# Mutating a nanobody against a pistachio phloem protein

The target is PHLOEM PROTEIN 2-LIKE A9-like from *Pistacia vera*.

Target sequence: MTAVKGLTTLGFGEREYEFLTRSQEGGPSSQVSTPTPQEGESSSQGNKIYKGAFDITWGNNDNYWKLPADEKSPAELKRVCWLQVTGKTKVKRGKSYEIEFNITLKADGFGWNGLPLFLMAKIGAKGKSIWKKIKPLEQTTDNKTFDIPKPDEKFIVKIPDNKGDEEQDLFFGFYEIWSNKWKGGLLINYATVKEVSEPN

Starting nanobody (VHH), numbered sequentially along the chain: QVQLVESGGGLVQPGGSLRLSCVASGFTISDNLMNWFRQAPGKEREFVAGVYGEEDFTYYADSVKGRFTVSRDDAKNTVYLQMNSLKPEDTGVYYCKRGSKYSPEPLWGQGTQVTVSS

A model of the two together, with the target as the first chain:
């Protein structure tokens, strides 16, 4: 019933929506596991990391996401309350990296107005999470493709130059898990984790 | 039985303070997203504040940032919302919520009334 249509998003009370999405059949996409950063390790120009390397919460449930089998086509968010897309990639100690997601906000996108979003980075599996709040997406009448964060909100993370391994894992993510609002109509085309120069 | 019980609401004048408590039973709060929501009469339930992850990342709605503080006490299995500099627009029923990426059904408390009035 209404749970399948994000536009009925919790006009009143999450409970009504939850019963329809009890997801007893689909279950959560419970892969706390594993995308290793295999194909998604950026070997291409700009260090693009594609859908095949993401861990997408609820991603194996066609009610919430459309994930074509090929590695590089966009991940399409139909609708979720718990938005969490993560990946990992190798980074070099002592270097700085800029983290972005390239997304398309579809003309029929919904639930994004006024809703702050977060990017996350964590250096090493036991590292402390670094959170970057980004401004709400601006819905338009046309499909619009752009990077987040915007240039005035860059998310740059410096990898400590301590003794230890030359490379380590950088975990990164795109989150909206707080609002309990249904949102959708978004394509995640790829992430980039690009080495940047230290400012003078 | 799994449940959340809020307490500490009441009537307070503008500029006053209240501290809400949310006691969890049947599960451990430390590994969960624990949120506060509120609902004013005639309006949708809206996010207020939350604490997430093993390092207690806290996040606040813009309307309460700087005035409210969310915290948790794992030993008491309790989440708190300290509300300072209260305004009439803070009036509503305050709900504690457990969010989990592994459960399609979030857990809500019964709510506690907060009224900010002269």
């Amino acid at each position: 019933m209404t749970a399948v249509k994000g536009l009925t998003t919790l006009g009143f009370g999450e409970r009504e929506y939850e019963f329809l999405t009890r997801s007893q059949e689909g279950g959560p996409s419970s892969q706390v596991s594993t995308p290793t950063p295999q194909e998604g390790e950026s070997s291409s120009q700009g260090n693009k990391i594609y859908k095949g390397a993401f861990d997408i919460t609820w991603g194996n449930n066609d009610n919430y996401w459309k994930l074509p089998a090929d590695e590089k086509s966009p991940a399409e968010l139909k609708r979720v309350c718990w938005l969490q897309v993560t990946g990992k990639t190798k980074v070099k100690r002592g270097k700085s990296y800029e983290i972005e997601f390239n997304i398309t906000l579809k003309a029929d996108g919904f639930g994004w107005n006024g809703l702050p979003l977060f990017l996350m980075a964590k250096i090493g599996a036991k590292g402390k999470s670094i959170w970057k709040k980004i401004k709400p997406l601006e819905q338009t009448t046309d499909n619009k493709t752009f990077d987040i964060p915007k240039p005035d909100e860059k998310f740059i993370v410096k990898i400590p130059d301590n003794k230890g391994d030359e490379e380590q894992d950088l975990f990164f993510g795109f989150y909206e898990i707080w609002s309990n609002k249904w949102k959708g109509g978004l394509l995640i085309n790829y992430a980039t984790v690009k080495e940047v120069s230290e400012p003078n | 039985q799994v449940q959340l019980v809020e307490s500490g609401g009441g009537l307070v004048q503008p500029g006053g303070s209240l501290r809400l408590s949310c006691v969890a039973s049947g599960f451990t709060i430390s590994d969960n997203l624990m949120n506060w929501f509120r609902q004013a009469p005639g309006k949708e339930r809206e996010f207020v504040a939350g604490v997430y992850g093993e390092e207690d990342f806290t996040y606040y709605a813009d309307s309460v940032k700087g005035r409210f503080t969310v915290s948790r006490d794992d030993a008491k299995n309790t989440v708190y919302l300290q509300m300072n500099s209260l305004k009439p627009e803070d009036t509503g029923v305050y709900y504690c919520k457990r969010g989990s990426k592994y459960s399609p059904e979030p857990l809500w408390g019964q709510g506690t009334q907060v009224t900010v009035s002269s």

Every structure and binding outcome described here comes from computational prediction rather than measurement.

## Y59R

Predicted binding worsens sharply with Y59R. In the starting design, Tyr59 of the binder's CDR2 lies against target residues Phe118, Lys133 and Trp178. Arginine removes a ring from this aromatic patch and brings a positive charge near the lysine, and either change could be costly. The variant cannot be placed reliably on the target, and the starting sequence remains the working design.

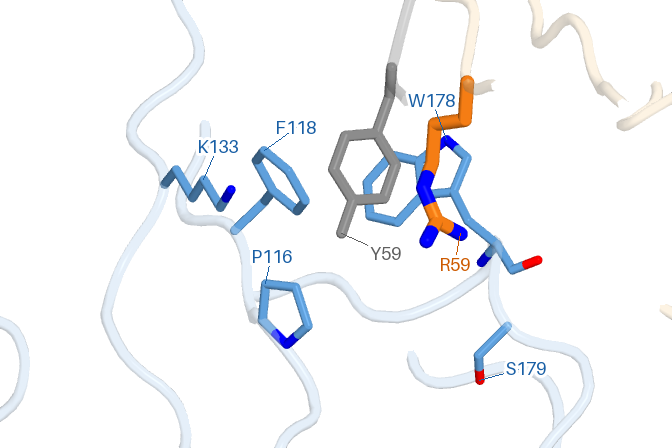
Y59R near target Phe118, Lys133 and Trp178, with the old side chain gray, the new one orange and target residues blue. Only one of the repeated predictions is pictured each time, with dashes for its possible hydrogen bonds; a bond that most other predictions lack is treated as absent in the text.

## E55G

With E55G in place, the binder is predicted to fall far short of the working design. Glu55, in CDR2, rests on target Lys128. Glycine gives up the side chain and makes the loop more flexible, which may explain why no dependable binding geometry emerges. Glu55 stays.

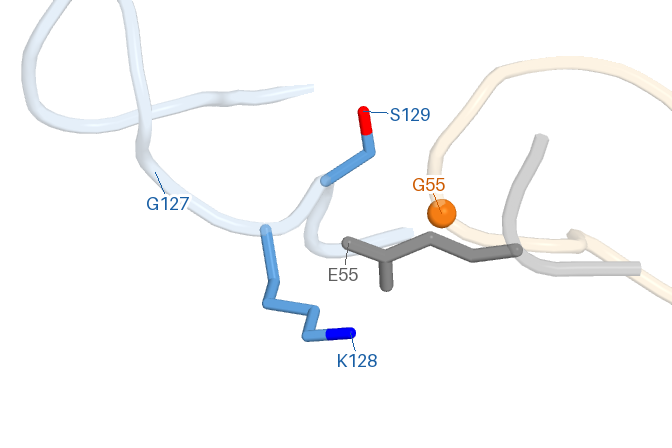
E55G beside target Gly127, Lys128 and Ser129.

## L33F/F57Y/Y59S

The affinity forecast for L33F/F57Y/Y59S is a steep decline from the working design. Leu33 in CDR1 nestles against target Trp82, Ile177 and Trp178, while Phe57 in CDR2 meets target Phe118, Trp131 and Trp178. Together with the loss of the Tyr59 ring, these mutations alter much of the surface that receives target Trp178. The variant has no credible bound model and is dropped, with no way to apportion the blame.

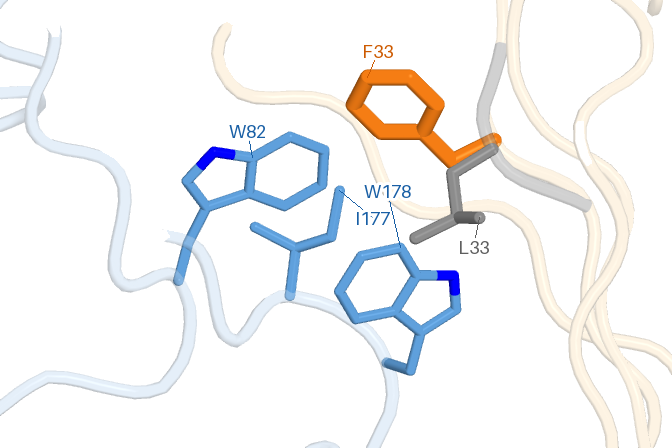
L33F, overlaid on the earlier design's pose, with target Trp82, Ile177 and Trp178.

## S103E

Modelling S103E suggests better binding to the target. Ser103 in CDR3 only grazes target Trp58, and glutamate does the same, so the contacts do not explain the gain. S103E enters the working design.

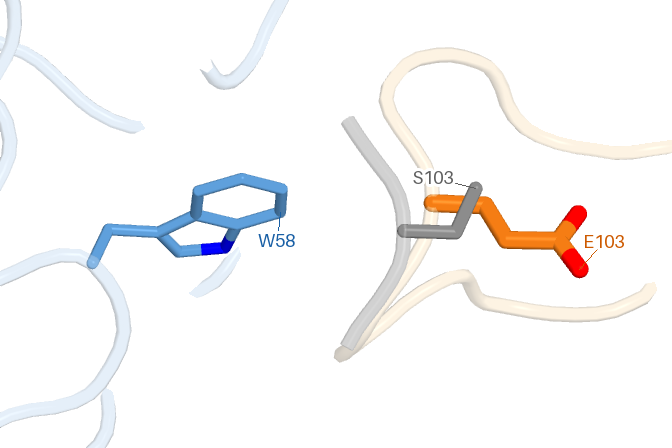
S103E next to target Trp58.

## P104I

For P104I, the predicted binding outlook is positive. Pro104 in CDR3 makes only glancing contact with target Glu16 and Trp58. With isoleucine, the binder shifts and the backbone at this position forms a hydrogen bond to target Tyr17. Replacing proline frees the backbone and restores an amide hydrogen, which may matter as much as the new side chain. P104I is carried forward.

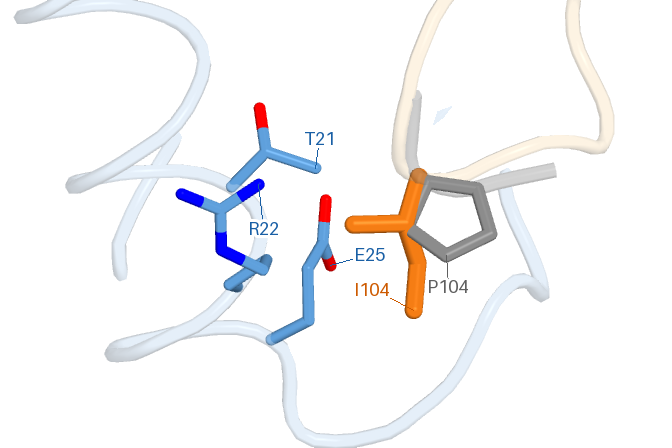
P104I near target Thr21, Arg22 and Glu25, with the old binder overlaid on the new pose.

## L33N/Y59S/E103D

Adding L33N/Y59S/E103D is expected to make binding much weaker. Binder residues Leu33 and Tyr59 both press on target Trp178 and its neighbors, whereas Glu103 merely brushes target Tyr17 and Trp58. Small polar groups at the two packing positions are the likelier cause, but the mutations come together and the variant's placement is uncertain. None is kept.

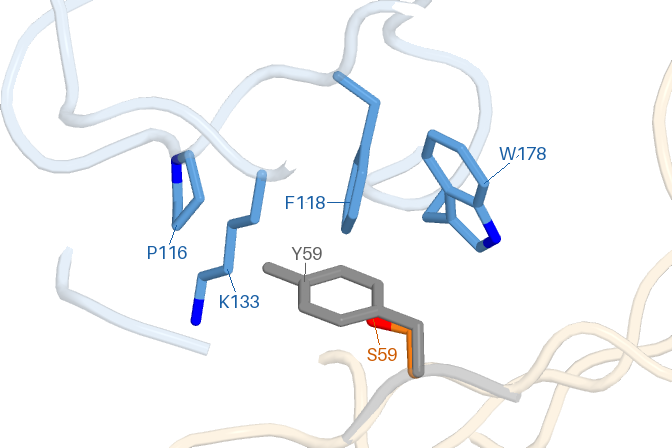
Y59S, overlaid on the earlier design's pose, with target Phe118, Lys133 and Trp178.

## E55F/T58I/K101R

Predicted binding improves with E55F/T58I/K101R. In CDR2, Glu55 touches target Lys128 and Ser129 and hydrogen bonds to the serine. Phe55 instead lies against target Met120, Ser129 and Trp131, bonding to Ser129 through its own backbone. Methionine and tryptophan are natural partners for a nonpolar ring. Binder position 58 makes no lasting target contact as either threonine or isoleucine.

In CDR3, Lys101 rests on target Thr57 and Trp82, and its backbone hydrogen bonds to target Trp58. Arg101 keeps both tryptophan interactions and adds a salt bridge to target Asp55 and a hydrogen bond to Thr57.

The binder also shifts, so that its Lys97 gains a hydrogen bond to target Asn180 while its Tyr52 leaves target Trp131. This variant alone cannot assign the credit, and all three mutations join the working design.

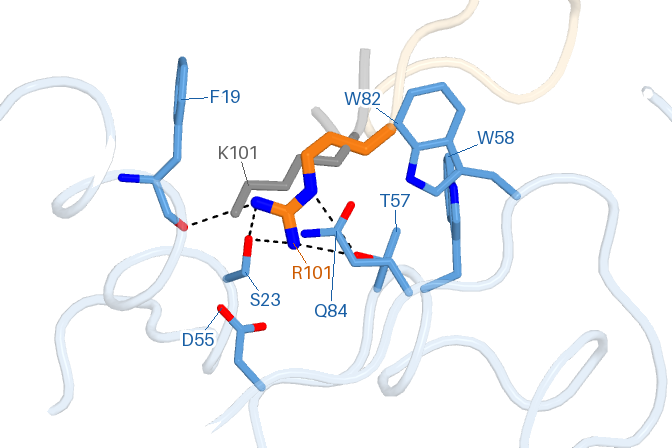
K101R among target Asp55, Thr57, Trp58 and Trp82.

## F55Y

With F55Y in place, the binder is predicted to underperform the working design. Tyr55 keeps the contacts with target Ser129 and Trp131 and reaches target Tyr175 with a hydrogen bond, but it loses target Met120 as the binder moves. The new polar bond apparently fails to repay the lost packing or the cost of stripping water from a hydroxyl. Phe55 stays.

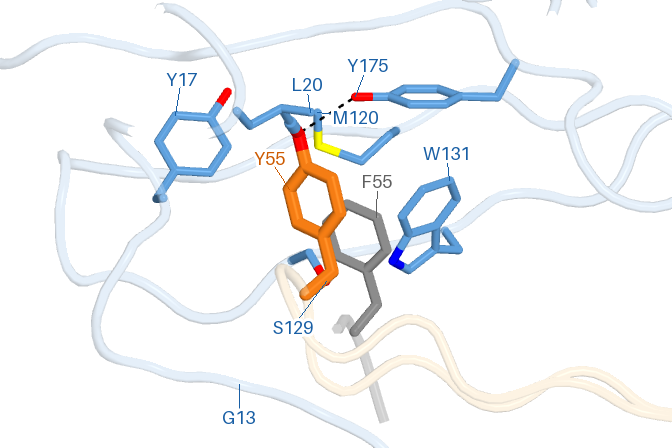
F55Y with target Met120, Ser129, Trp131 and Tyr175.

## F57Y

The affinity forecast for F57Y shows little departure from the working design. Tyr57 still lies against target Trp131 and Trp178, although the binder shifts and the contact with target Phe118 disappears. That contact seems dispensable when an aromatic ring remains against the tryptophans. The working design retains Phe57.

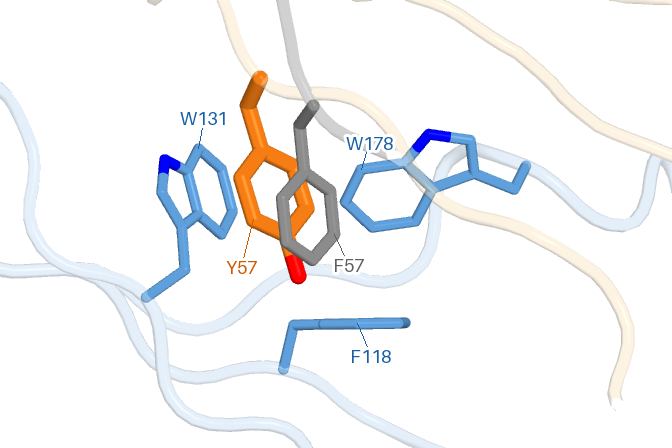
F57Y with target Phe118, Trp131 and Trp178.

## Y59Q/G99E/S100L

Modelling Y59Q/G99E/S100L suggests far poorer binding. Glutamine removes the Tyr59 ring from target Phe118 and Trp178. Gly99 and Ser100 in CDR3 only skim target Trp82, and larger residues there might crowd it or reshape the loop. The effects cannot be separated, and no trustworthy complex is obtained. The variant is set aside.

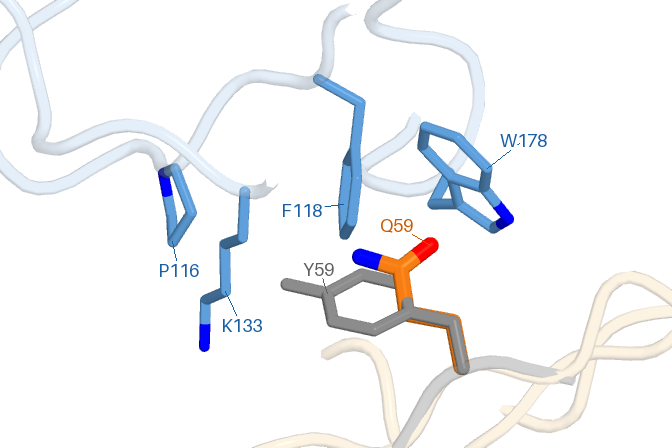
Y59Q, overlaid on the earlier design's pose, with target Phe118, Lys133 and Trp178.

## F57L

For F57L, the predicted binding outlook is strongly negative. Leu57 touches target Trp131 and Trp178 but not Phe118, and the binder adopts a different orientation. Tyrosine loses the same contact at little cost, so the likelier problem is that leucine offers the tryptophans no flat aromatic surface. Phe57 stays.

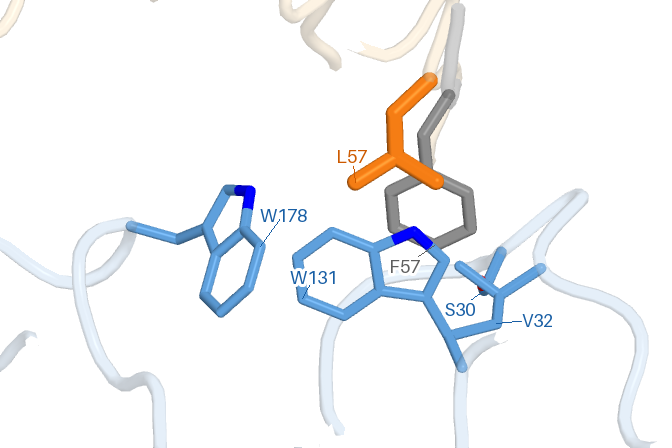
F57L near target Trp131 and Trp178, with the old binder overlaid on the new pose.

## F55H/F57Y/R101K

Adding F55H/F57Y/R101K is expected to make binding weaker. In the shifted complex, His55 preserves packing with target Met120, Ser129 and Trp131 and hydrogen bonds to target Ser129 and Tyr175. Tyr57 again loses target Phe118. Lys101 holds on to target Trp58 and Trp82 but gives up the salt bridge to Asp55 and the hydrogen bond to Thr57.

Because F57Y alone is roughly neutral, suspicion falls on the lost arginine interactions, the more polar ring at binder position 55, or both. The working design is unchanged.

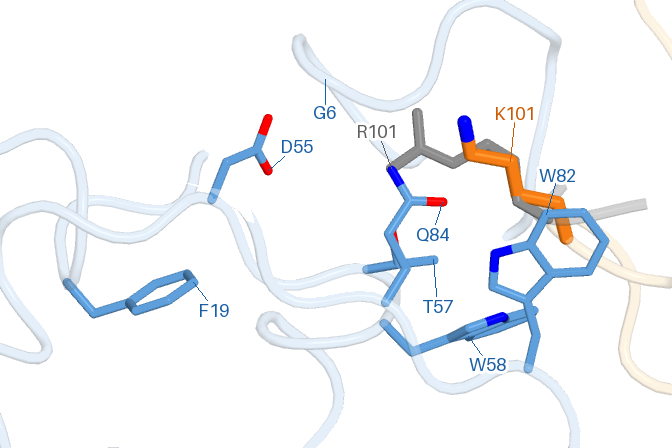
R101K among target Asp55, Thr57, Trp58 and Trp82.

## R101T

Predicted binding deteriorates greatly with R101T. Threonine is short and uncharged, so it cannot reproduce arginine's salt bridge to target Asp55 and probably covers less of target Trp82. The variant's own contacts are too uncertain to read, and Arg101 stays.

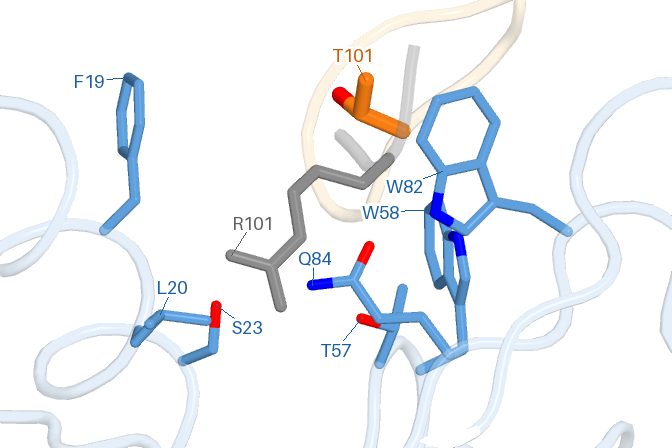
R101T, overlaid on the earlier design's pose, with target Thr57, Trp58 and Trp82.

## R101M

With R101M in place, the binder is predicted to trail the working design by a wide margin. Methionine is long and flexible but lacks the charged, hydrogen-donating tip that suits target Asp55 and Thr57. Length alone appears insufficient. The variant finds no convincing placement and is discarded.

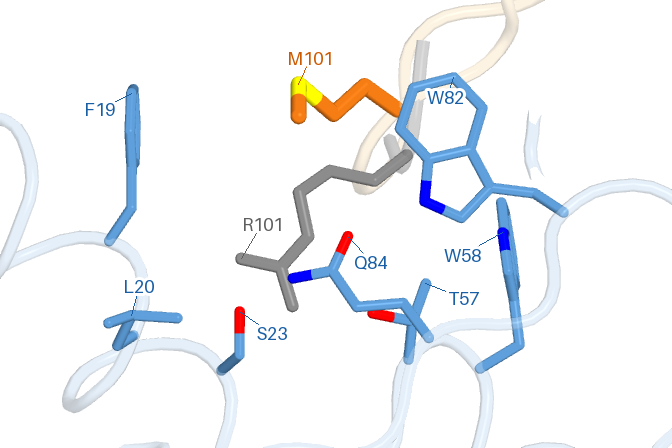
R101M, overlaid on the earlier design's pose, with target Thr57, Trp58 and Trp82.

## R101I

The affinity forecast for R101I is a large decline from the working design. Isoleucine could in principle pack against target Trp82, but it cannot replace arginine's polar side-chain bonds, and again no reliable complex emerges. The three uncharged replacements fare much worse than the lysine-bearing variant, which suggests that positive charge matters here. Arg101 is retained.

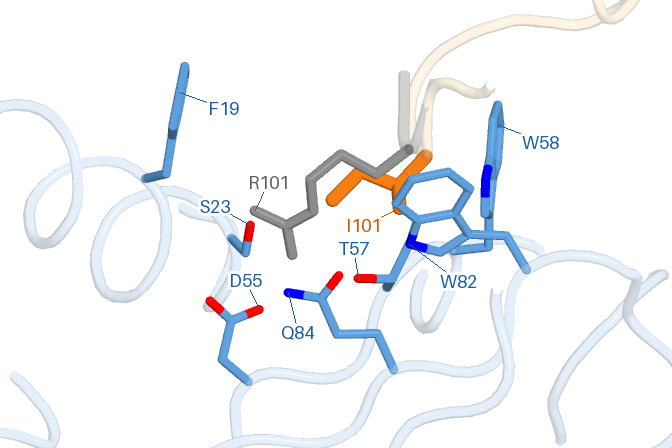
R101I, overlaid on the earlier design's pose, with target Asp55, Thr57, Trp58 and Trp82.

## F57V

Modelling F57V suggests much poorer binding. Val57 still reaches target Trp131 and Trp178 but loses Phe118, and as the binder shifts, its Lys97 loses the hydrogen bond to target Asn180. As with leucine, a smaller aliphatic group seems unable to seat CDR2 the way a ring does. The mutation is not adopted.

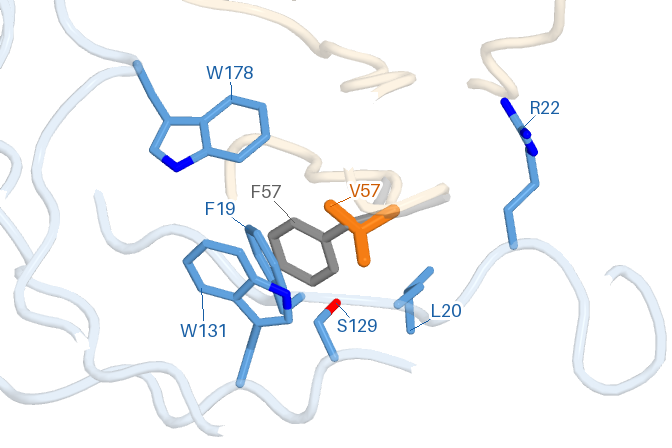
F57V near target Ser129, Trp131 and Trp178, with the old binder overlaid on the new pose.

## The resulting design

The best design carries E55F/T58I/K101R/S103E/P104I. Its interface is modelled with confidence, and it is predicted to bind far better than the starting nanobody.

Final sequence: QVQLVESGGGLVQPGGSLRLSCVASGFTISDNLMNWFRQAPGKEREFVAGVYGEFDFIYYADSVKGRFTVSRDDAKNTVYLQMNSLKPEDTGVYYCKRGSRYEIEPLWGQGTQVTVSS

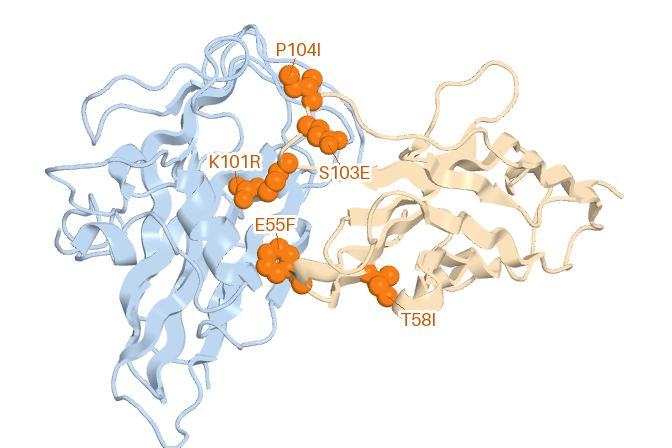
The final complex, with the target pale blue, the binder pale orange and side chains that differ from the start as orange spheres.

## What this target wants from a binder

The predictions favor a nonpolar, largely aromatic surface around target Trp178, supplied by binder Leu33, Phe47, Phe57 and Tyr59, with Tyr52 covering target Trp82 and Ile177. Binder position 57 calls for a ring, either phenylalanine or tyrosine. At position 55, phenylalanine against target Met120 and Trp131 is the preferred choice among those tried.

In CDR3, they favor Arg101, which combines a salt bridge to target Asp55 with a hydrogen bond to Thr57 and packing on Trp82. Binder Glu103 helps for no evident structural reason, and Ile104, which finally rests on target Trp58, is preferred to proline. Further polar links join binder Asp62 to target Lys133 and binder Lys97 to target Asn180, although neither is tested by mutation.

The predictions disfavor uncharged residues at binder position 101, aliphatic residues at 57, and glycine or, less severely, tyrosine at 55. Every variant lacking Tyr59 also fares badly, though only arginine is tried there alone. An added hydrogen bond does not assure better predicted binding, particularly when nonpolar packing is lost in exchange.